Tuning a minibinder against a DUF6036 domain-containing protein

A tyrosine stands at the start of an exposed strand of the target, a DUF6036 domain-containing protein, near a loop bearing a phenylalanine and two leucines. An 80-residue minibinder pairs its fourth strand with that exposed edge. All structures and binding outcomes here are computed predictions, not measurements.

Target: MIFEQDFTDFVQLLNDHQVKYMVVGAYALSFHGRPRHTGDLDIWIKPDAENAGKMVKVIAEFGFGQLGLAEEDFLRENYVTQLGYPPLRIDILNAISGVDFDEAYNTRLETEIDGLEISFISANDLIRNKRNVGRPKDIGDIEALEKLKKQQGDEPTQRKRGLRR

Starting binder: QRLLRRFRRRLRDLDQVRFRRRRLEGSDASVVEASVRDEDGNEYVFRFLFEDDKLVQYVRQLRNANGDPDDVEPDDDLLQ

Structure prediction before any mutation:
């Protein structure tokens, strides 16, 4: 998986400020072994006061400080903040369908790609989100993810414990 | 300015569009804000940073009623 430099910089800022987040969407799908082309980075954040304050700092350090984002923008459930830097876009989601943030965060996959620490939504939670959304293309994605999970079985991974219930 | 007029034309189909412009202190840069509400009651706030009449950044906020991180926005046409 290869990130654009701006996406790498954004994730590094999230890490530097200790924001609770997970990569979701097409990059997460690709990470789990189902290729999907995308020009957008999708980040799911916990919509609480602590994270919101950190996000304002991240946005300013990323170079978007002139555009008037405030803590309340990251507290409104079911809202998306889109940062456009044509031709690229970063989507920051306060919620996704069918999955609770704290539960998903406890089972997130942490990895390192080219020295960058990245947290991804788990395959199980990605499947739950797709089932709840229910678009026709999600059926194929769910089938692919279920098949990939079965092929990976009990194979050891560098993962902190435990995709358990 | 020309980009702003094209942008306003593309927003013409939305309910209740309001524009505000402010110049950033000490520069030629300006921020244009558009506040819109669609027919379903969804609220959108767009903020655009222009430098020398070129769009360099934007922020858009919208309600994601479906909770779908894979939703591809057709609104990228608003930037052309």
């Amino acid at each position: 998986m290869i990130f654009e430099q701006d996406f790498t910089d954004f994730v590094q800022l999230l890490n530097d400020h200790q924001v609770k987040y997970m990569v979701v969407g097409a990059y997460a799908l690709s990470f789990h072994g189902r290729p999907r082309h995308t020009g957008d980075l999708d980040i799911w954040i916990k919509p609480d006061a602590e994270n919101a304050g950190k996000m304002v700092k991240v946005i300013a350090e990323f170079g978007f400080g002139q555009l008037g984002l405030a803590e309340e923008d990251f507290l409104r459930e079911n809202y998306v903040t889109q940062l456009g830097y044509p031709p690229l876009r970063i989507d920051i989601l306060n919620a996704i369908s069918g999955v609770d943030f704290d539960e998903a965060y406890n089972t997130r996959l942490e990895t390192e790609i080219d020295g960058l620490e990245i947290s991804f939504i788990s395959a199980n939670d990605l499947i739950r989100n797709k089932r709840n959304v229910g678009r026709p293309k999600d059926i194929g994605d769910i089938e692919a993810l279920e098949k990939l999970k079965k092929q990976q079985g009990d194979e050891p991974t560098q993962r902190k414990r435990g995709l358990r219930r | 300015q020309r980009l702003l007029r094209r942008f306003r034309r593309r927003l013409r189909d939305l309910d209740q569009v309001r524009f505000r412009r402010r110049r950033l202190e000490g520069s030629d840069a300006s921020v244009v804000e558009a506040s819109v509400r669609d027919e379903d009651g969804n609220e959108y706030v767009f903020r655009f940073l222009f430098e020398d009449d070129k769009l360099v950044q934007y922020v858009r906020q919208l309600r994601n009623a479906n909770g779908d991180p894979d939703d591809v926005e057709p609104d990228d046409d608003l930037l052309q």

The tyrosine is target Y79, and the loop carries target F64, L67 and L69. Each round mutates the best binder so far, called the incumbent, and its mutations are carried forward only if they improve on it.

Round 1. Is Q61->Y + E73->V a help, a hindrance, or neither?

Result: A predicted hindrance. Binder Q61 hydrogen-bonds to target D73 and T81, while binder E73 only grazes target R89. The variant cannot be placed reliably, so crowding by the larger tyrosine is only a guess.

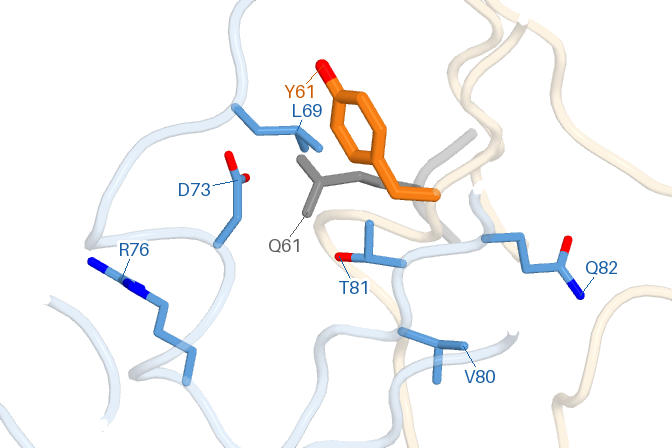
Q61->Y near target L69, D73 and T81, with the old side chain gray, the new one orange and target residues blue. Throughout, dashed lines are the polar contacts of just the one model drawn; the text goes by what most predictions agree on, which may be fewer bonds.

Round 2. How is R60->T + L62->A expected to bind relative to the incumbent?

Result: Likely better, and both mutations are kept. These strand positions retain their backbone hydrogen bonds to target Q82 and V80. Threonine gives up arginine's other contacts with target Q82, but it suits a strand and removes a positive charge beside target R89. That relief may explain the gain, though the alanine could contribute.

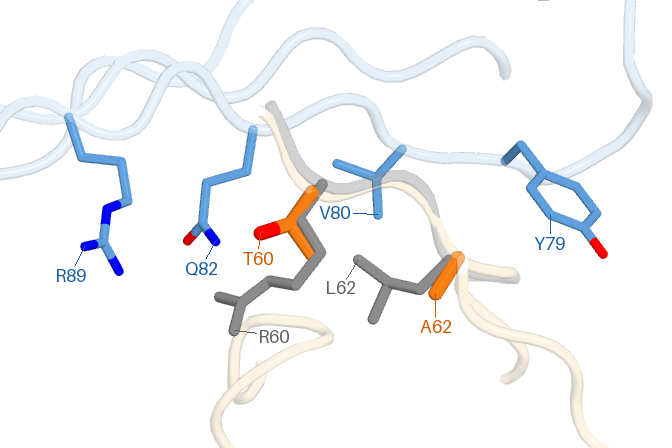
R60->T + L62->A beside target V80, Q82 and R89.

Round 3. Would R47->E + Y58->F help or hurt the interaction?

Result: Hurt, by prediction. Binder R47 rests on target L67, hydrogen-bonds to the target G68 backbone and forms a salt bridge with target D73. Binder Y58 pairs with target G84. No dependable pose emerges, but glutamate plausibly repels the aspartate that arginine attracts.

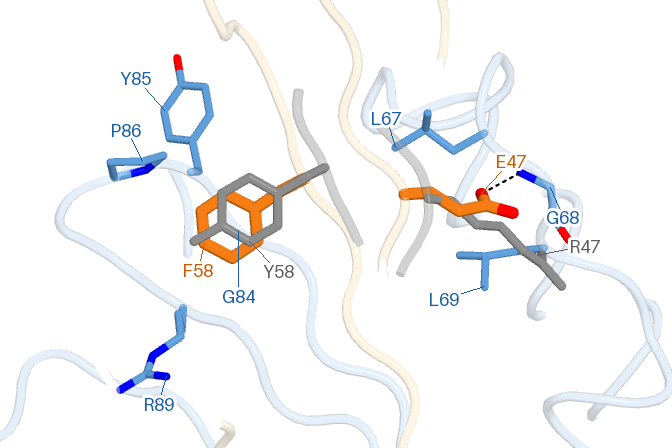
R47->E + Y58->F with target L67, G68, G84 and P86.

Round 4. If L24->V + V56->L were made, would binding suffer?

Result: No, predicted binding holds about steady, and the incumbent stays. Valine at binder loop position 24 meets target Q66 as leucine does, and binder position 56 loses only a glancing contact with target Y85.

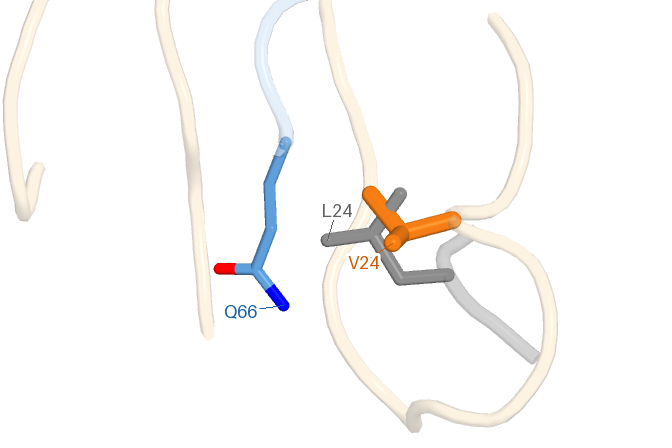
L24->V beside target Q66.

Round 5. Does Q61->N + D71->Y + D75->Q gain affinity?

Result: No, predicted affinity falls sharply. Without a trustworthy pose, the reasons are tentative. Asparagine may be too short to reproduce glutamine's bonds to target D73 and T81, and tyrosine cannot replace binder D71's salt bridge to target R135. Binder D75 has no lasting contact to lose.

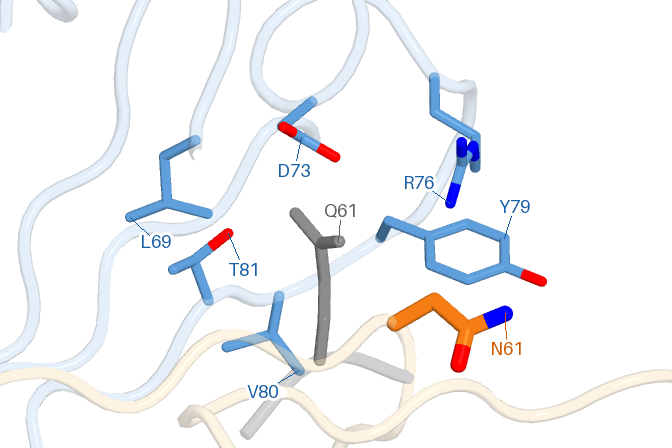
Q61->N laid onto the incumbent's pose, near target D73, Y79 and T81.

Round 6. In short, what is the expected effect of Q61->S + D68->L + P74->E?

Result: It is expected to diminish binding. Serine only brushes target D73 and T81, losing both hydrogen bonds. Binder L68 still touches target V133 but forfeits the salt bridge to target R135, and binder position 74 stays out of contact. Either loss could outweigh a new bridge from binder E73 to target K137.

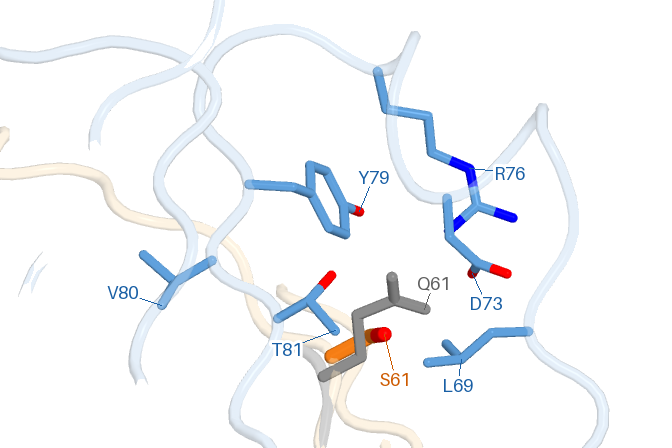
Q61->S among target D73, Y79, V80 and T81.

Round 7. What is the verdict on A62->K + R63->G: help, hindrance, or neither?

Result: A computed hindrance. Lysine preserves the backbone pairing with target V80, but glycine removes the side chain lying against target Y79. Glycine also tends to loosen strands, making it the likelier culprit.

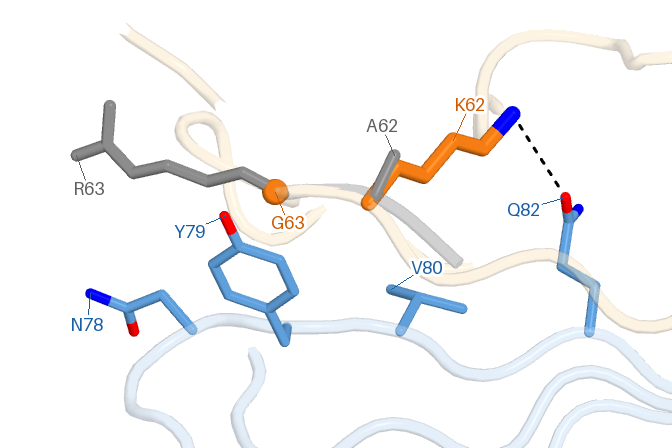
A62->K + R63->G alongside target N78, Y79 and V80.

Round 8. How should T60->N + P74->F compare with the incumbent?

Result: Predicted binding is comparable, so neither is kept. Asparagine adds a hydrogen bond to target Q82, and phenylalanine reaches the same residue from a previously idle loop position. Added contacts need not make a better design.

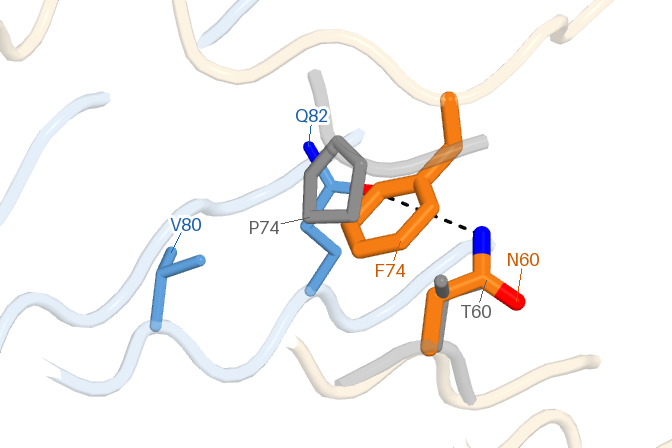
T60->N + P74->F near target V80 and Q82.

Round 9. Would R22->Y + R63->N help or hurt?

Result: Neither, as modelled, and the incumbent stands. Binder position 22 loses only faint contacts with target Q66, L67 and G68. Binder N63 still leans on target Y79, suggesting that this contact needs no positive charge.

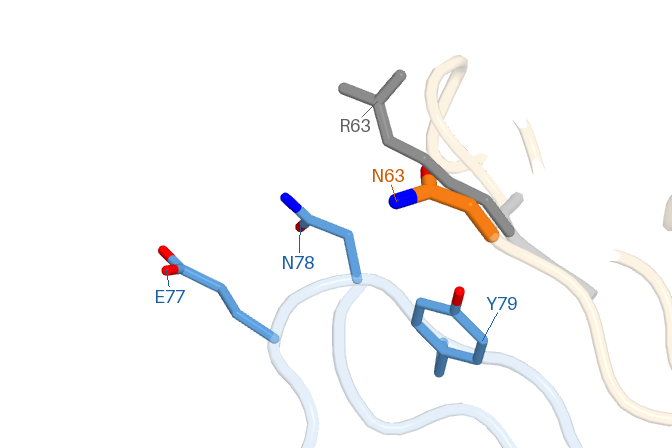
R63->N beside target E77, N78 and Y79.

Round 10. Would binding suffer under Q61->I + E73->L?

Result: No, predicted binding improves, and the pair is kept. Isoleucine trades hydrogen bonds with target D73 and T81 for packing against target L69 and Y79. Binder L73 makes no steady contact, though binder T60 and V72 now settle against target Q82. Given the tyrosine, asparagine and serine variants, position 61 seems to prefer a medium-sized hydrophobic group, although it is never mutated alone.

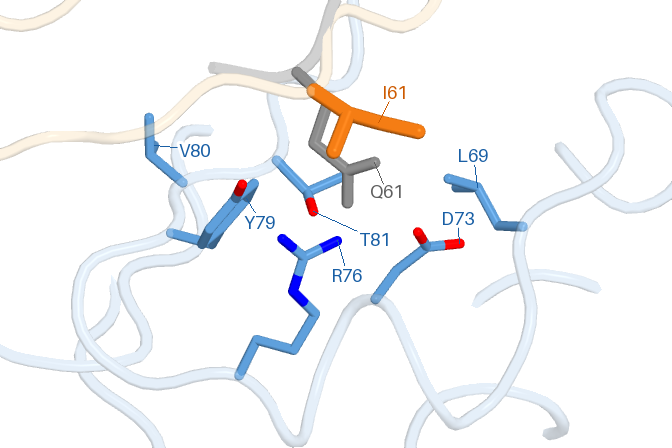
Q61->I among target L69, D73, Y79 and T81.

Round 11. Is A29->R + D71->I a gain-of-affinity change?

Result: Yes, computed affinity rises, giving a new incumbent. From the second strand, arginine reaches far enough to hydrogen-bond to target Q66, where alanine has no steady contact. Binder D71 by now only skims target R135, and isoleucine finds a nonpolar partner in target V80. Either gain may offset the loss of binder P69's contacts with target L93 and I96.

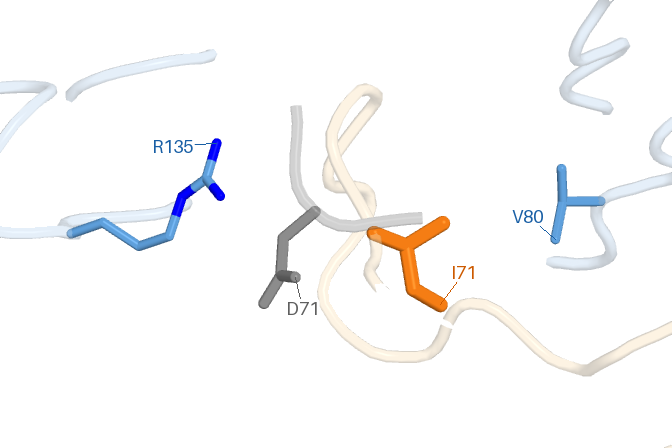
D71->I with target V80 and R135.

Round 12. Briefly, what should D70->T + L79->A do to binding?

Result: It is expected to weaken it. Threonine surrenders salt bridges to target R135 and K137, and alanine loses leucine's packing against target P86, L88 and R89. The binder also shifts, breaking its G67 backbone bonds to target S97 and N129. Either mutation could be responsible.

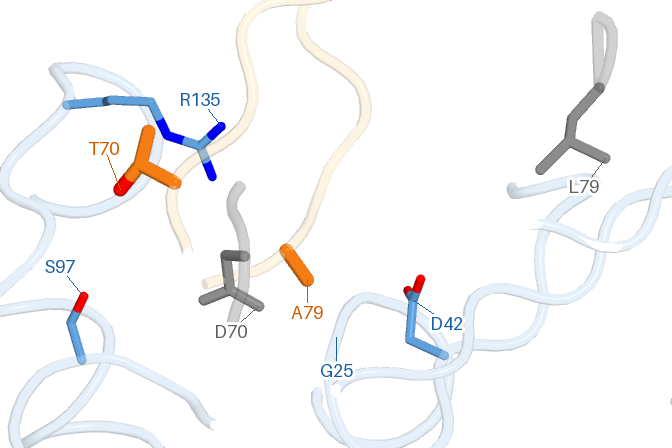
D70->T + L79->A, with the old binder laid onto the new pose, and target D42, S97 and R135.

Round 13. Is L49->F + Y58->L a help, a hindrance, or neither?

Result: A large predicted hindrance. Binder F49, on the third strand, still touches target L67, but binder V31 and R47 lose that contact, and binder R29 releases target Q66. Binder L58 keeps its backbone bond but loses the ring's packing against target G84 and P86. Both patches appear to suffer.

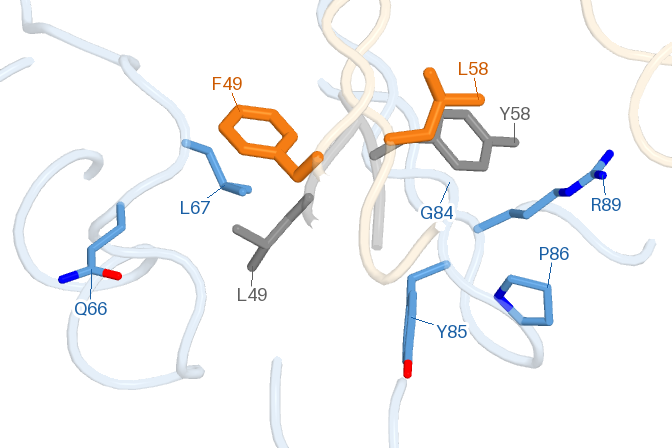
L49->F + Y58->L with target Q66, L67, G84 and P86.

Round 14. What is the expected outcome of L49->F + L73->M against the incumbent?

Result: Binding is likely to be severely impaired. Methionine touches target Q82, as the incumbent's L73 now does, and phenylalanine stays on target L67. Again binder V31 leaves target L67 and binder R29 leaves target Q66. The repetition suggests that the bulkier ring wedges this target loop away from its other partners.

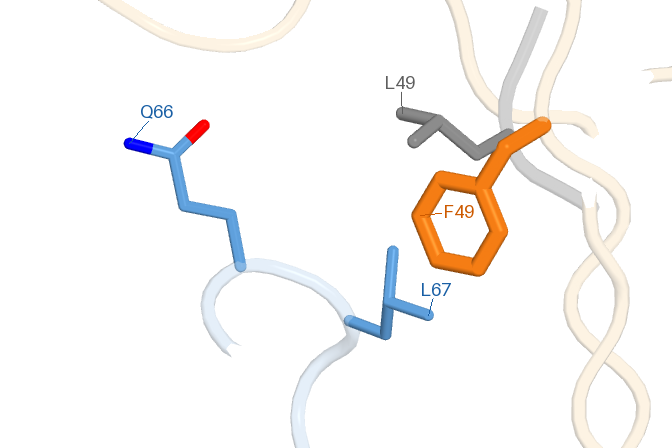
L49->F beside target Q66 and L67.

Round 15. Would L24->M + V59->I help or hurt?

Result: Hurt badly, in the prediction. Methionine keeps the contact with target Q66, and isoleucine those with target F64, L67 and L69. Elsewhere, binder D70 parts from target R135. These contacts do not explain so large a drop, though the hydrophobic patch may lack room for another carbon.

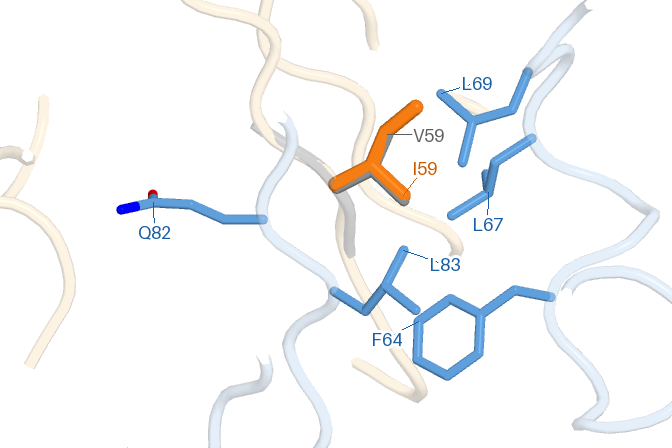
V59->I against target F64, L67 and L69.

Round 16. If L73->Y + L78->I were made, would binding suffer?

Result: Yes, predicted binding suffers greatly. Tyrosine scarcely meets target Q82, where leucine packs, and binder position 78 loses its light touch on target P86. The pose moves, and binder G67 again loses its bonds to target S97 and N129. Perhaps the ring's bulk displaces the binder's loop.

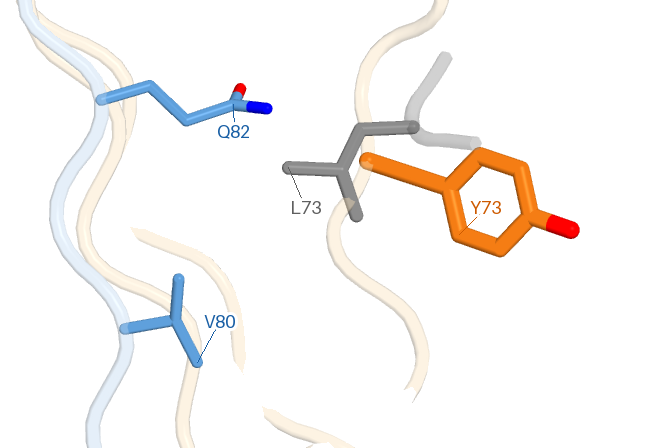
L73->Y near target V80 and Q82.

Round 17. Does L24->V + F48->L + R63->F gain affinity?

Result: Yes, modelled affinity improves, and all three are kept. Binder F63 covers target N78 as well as Y79, while binder V24 eases off target Q66 and binder position 48 remains marginal to target L67. Binder E43 gains a salt bridge to target R76 and a backbone bond to target Y79, though binder I61 leaves that tyrosine. Aromatic packing is a plausible cause, but is not tested alone.

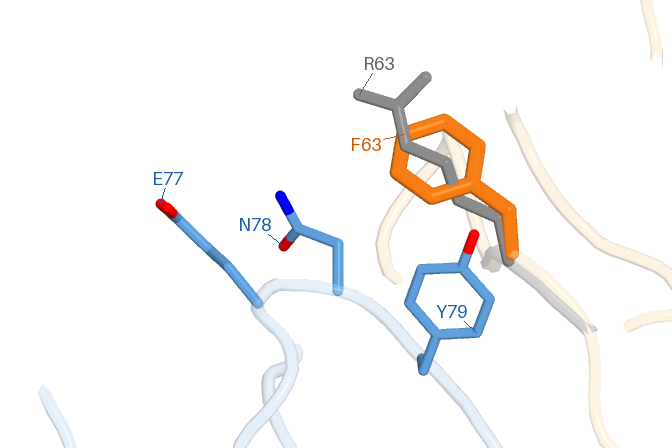
R63->F beside target E77, N78 and Y79.

This incumbent is the best design overall, predicted to bind far better than the start and with a confidently modelled interface. It carries L24->V + A29->R + F48->L + R60->T + Q61->I + L62->A + R63->F + D71->I + E73->L.

Final binder: QRLLRRFRRRLRDLDQVRFRRRRVEGSDRSVVEASVRDEDGNEYVFRLLFEDDKLVQYVTIAFNANGDPDIVLPDDDLLQ

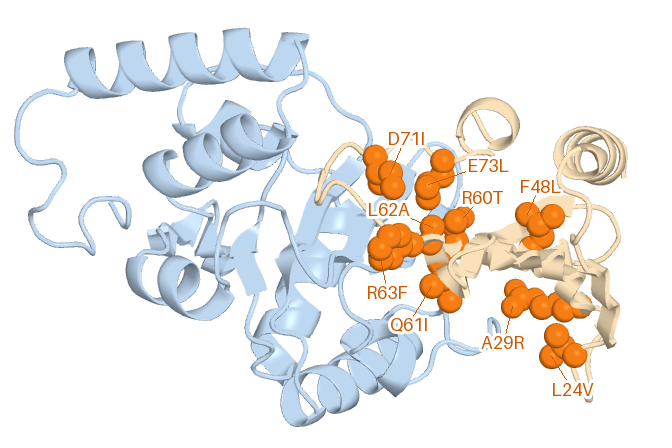
The final complex, with the target pale blue, the binder pale orange and side chains that differ from the start as orange spheres.

The predictions favor a binder whose residues 58 to 64 pair with the target backbone from G84 to N78. Side-chain preferences are inferences, since the mutations come in groups. Along that binder strand they point to tyrosine at 58, valine at 59, a small neutral residue at 60 near target R89, isoleucine at 61 against target L69, and phenylalanine at 63 over target Y79.

Around the strand, they favor binder V31, R47 and L49 gathered on target L67, a long hydrogen-bond donor at 29 for target Q66, and an acid at 43 for target R76. In the binder's loop, they favor acids at 68 and 70 facing target R135 and K137, aliphatic groups at 71 and 73 against target V80 and Q82, and intact backbone bonds from G67. The binder changes to avoid appear to be extra bulk at 49, 59 or 73, charge reversal at 47, tyrosine or short polar residues at 61, and glycine at 63.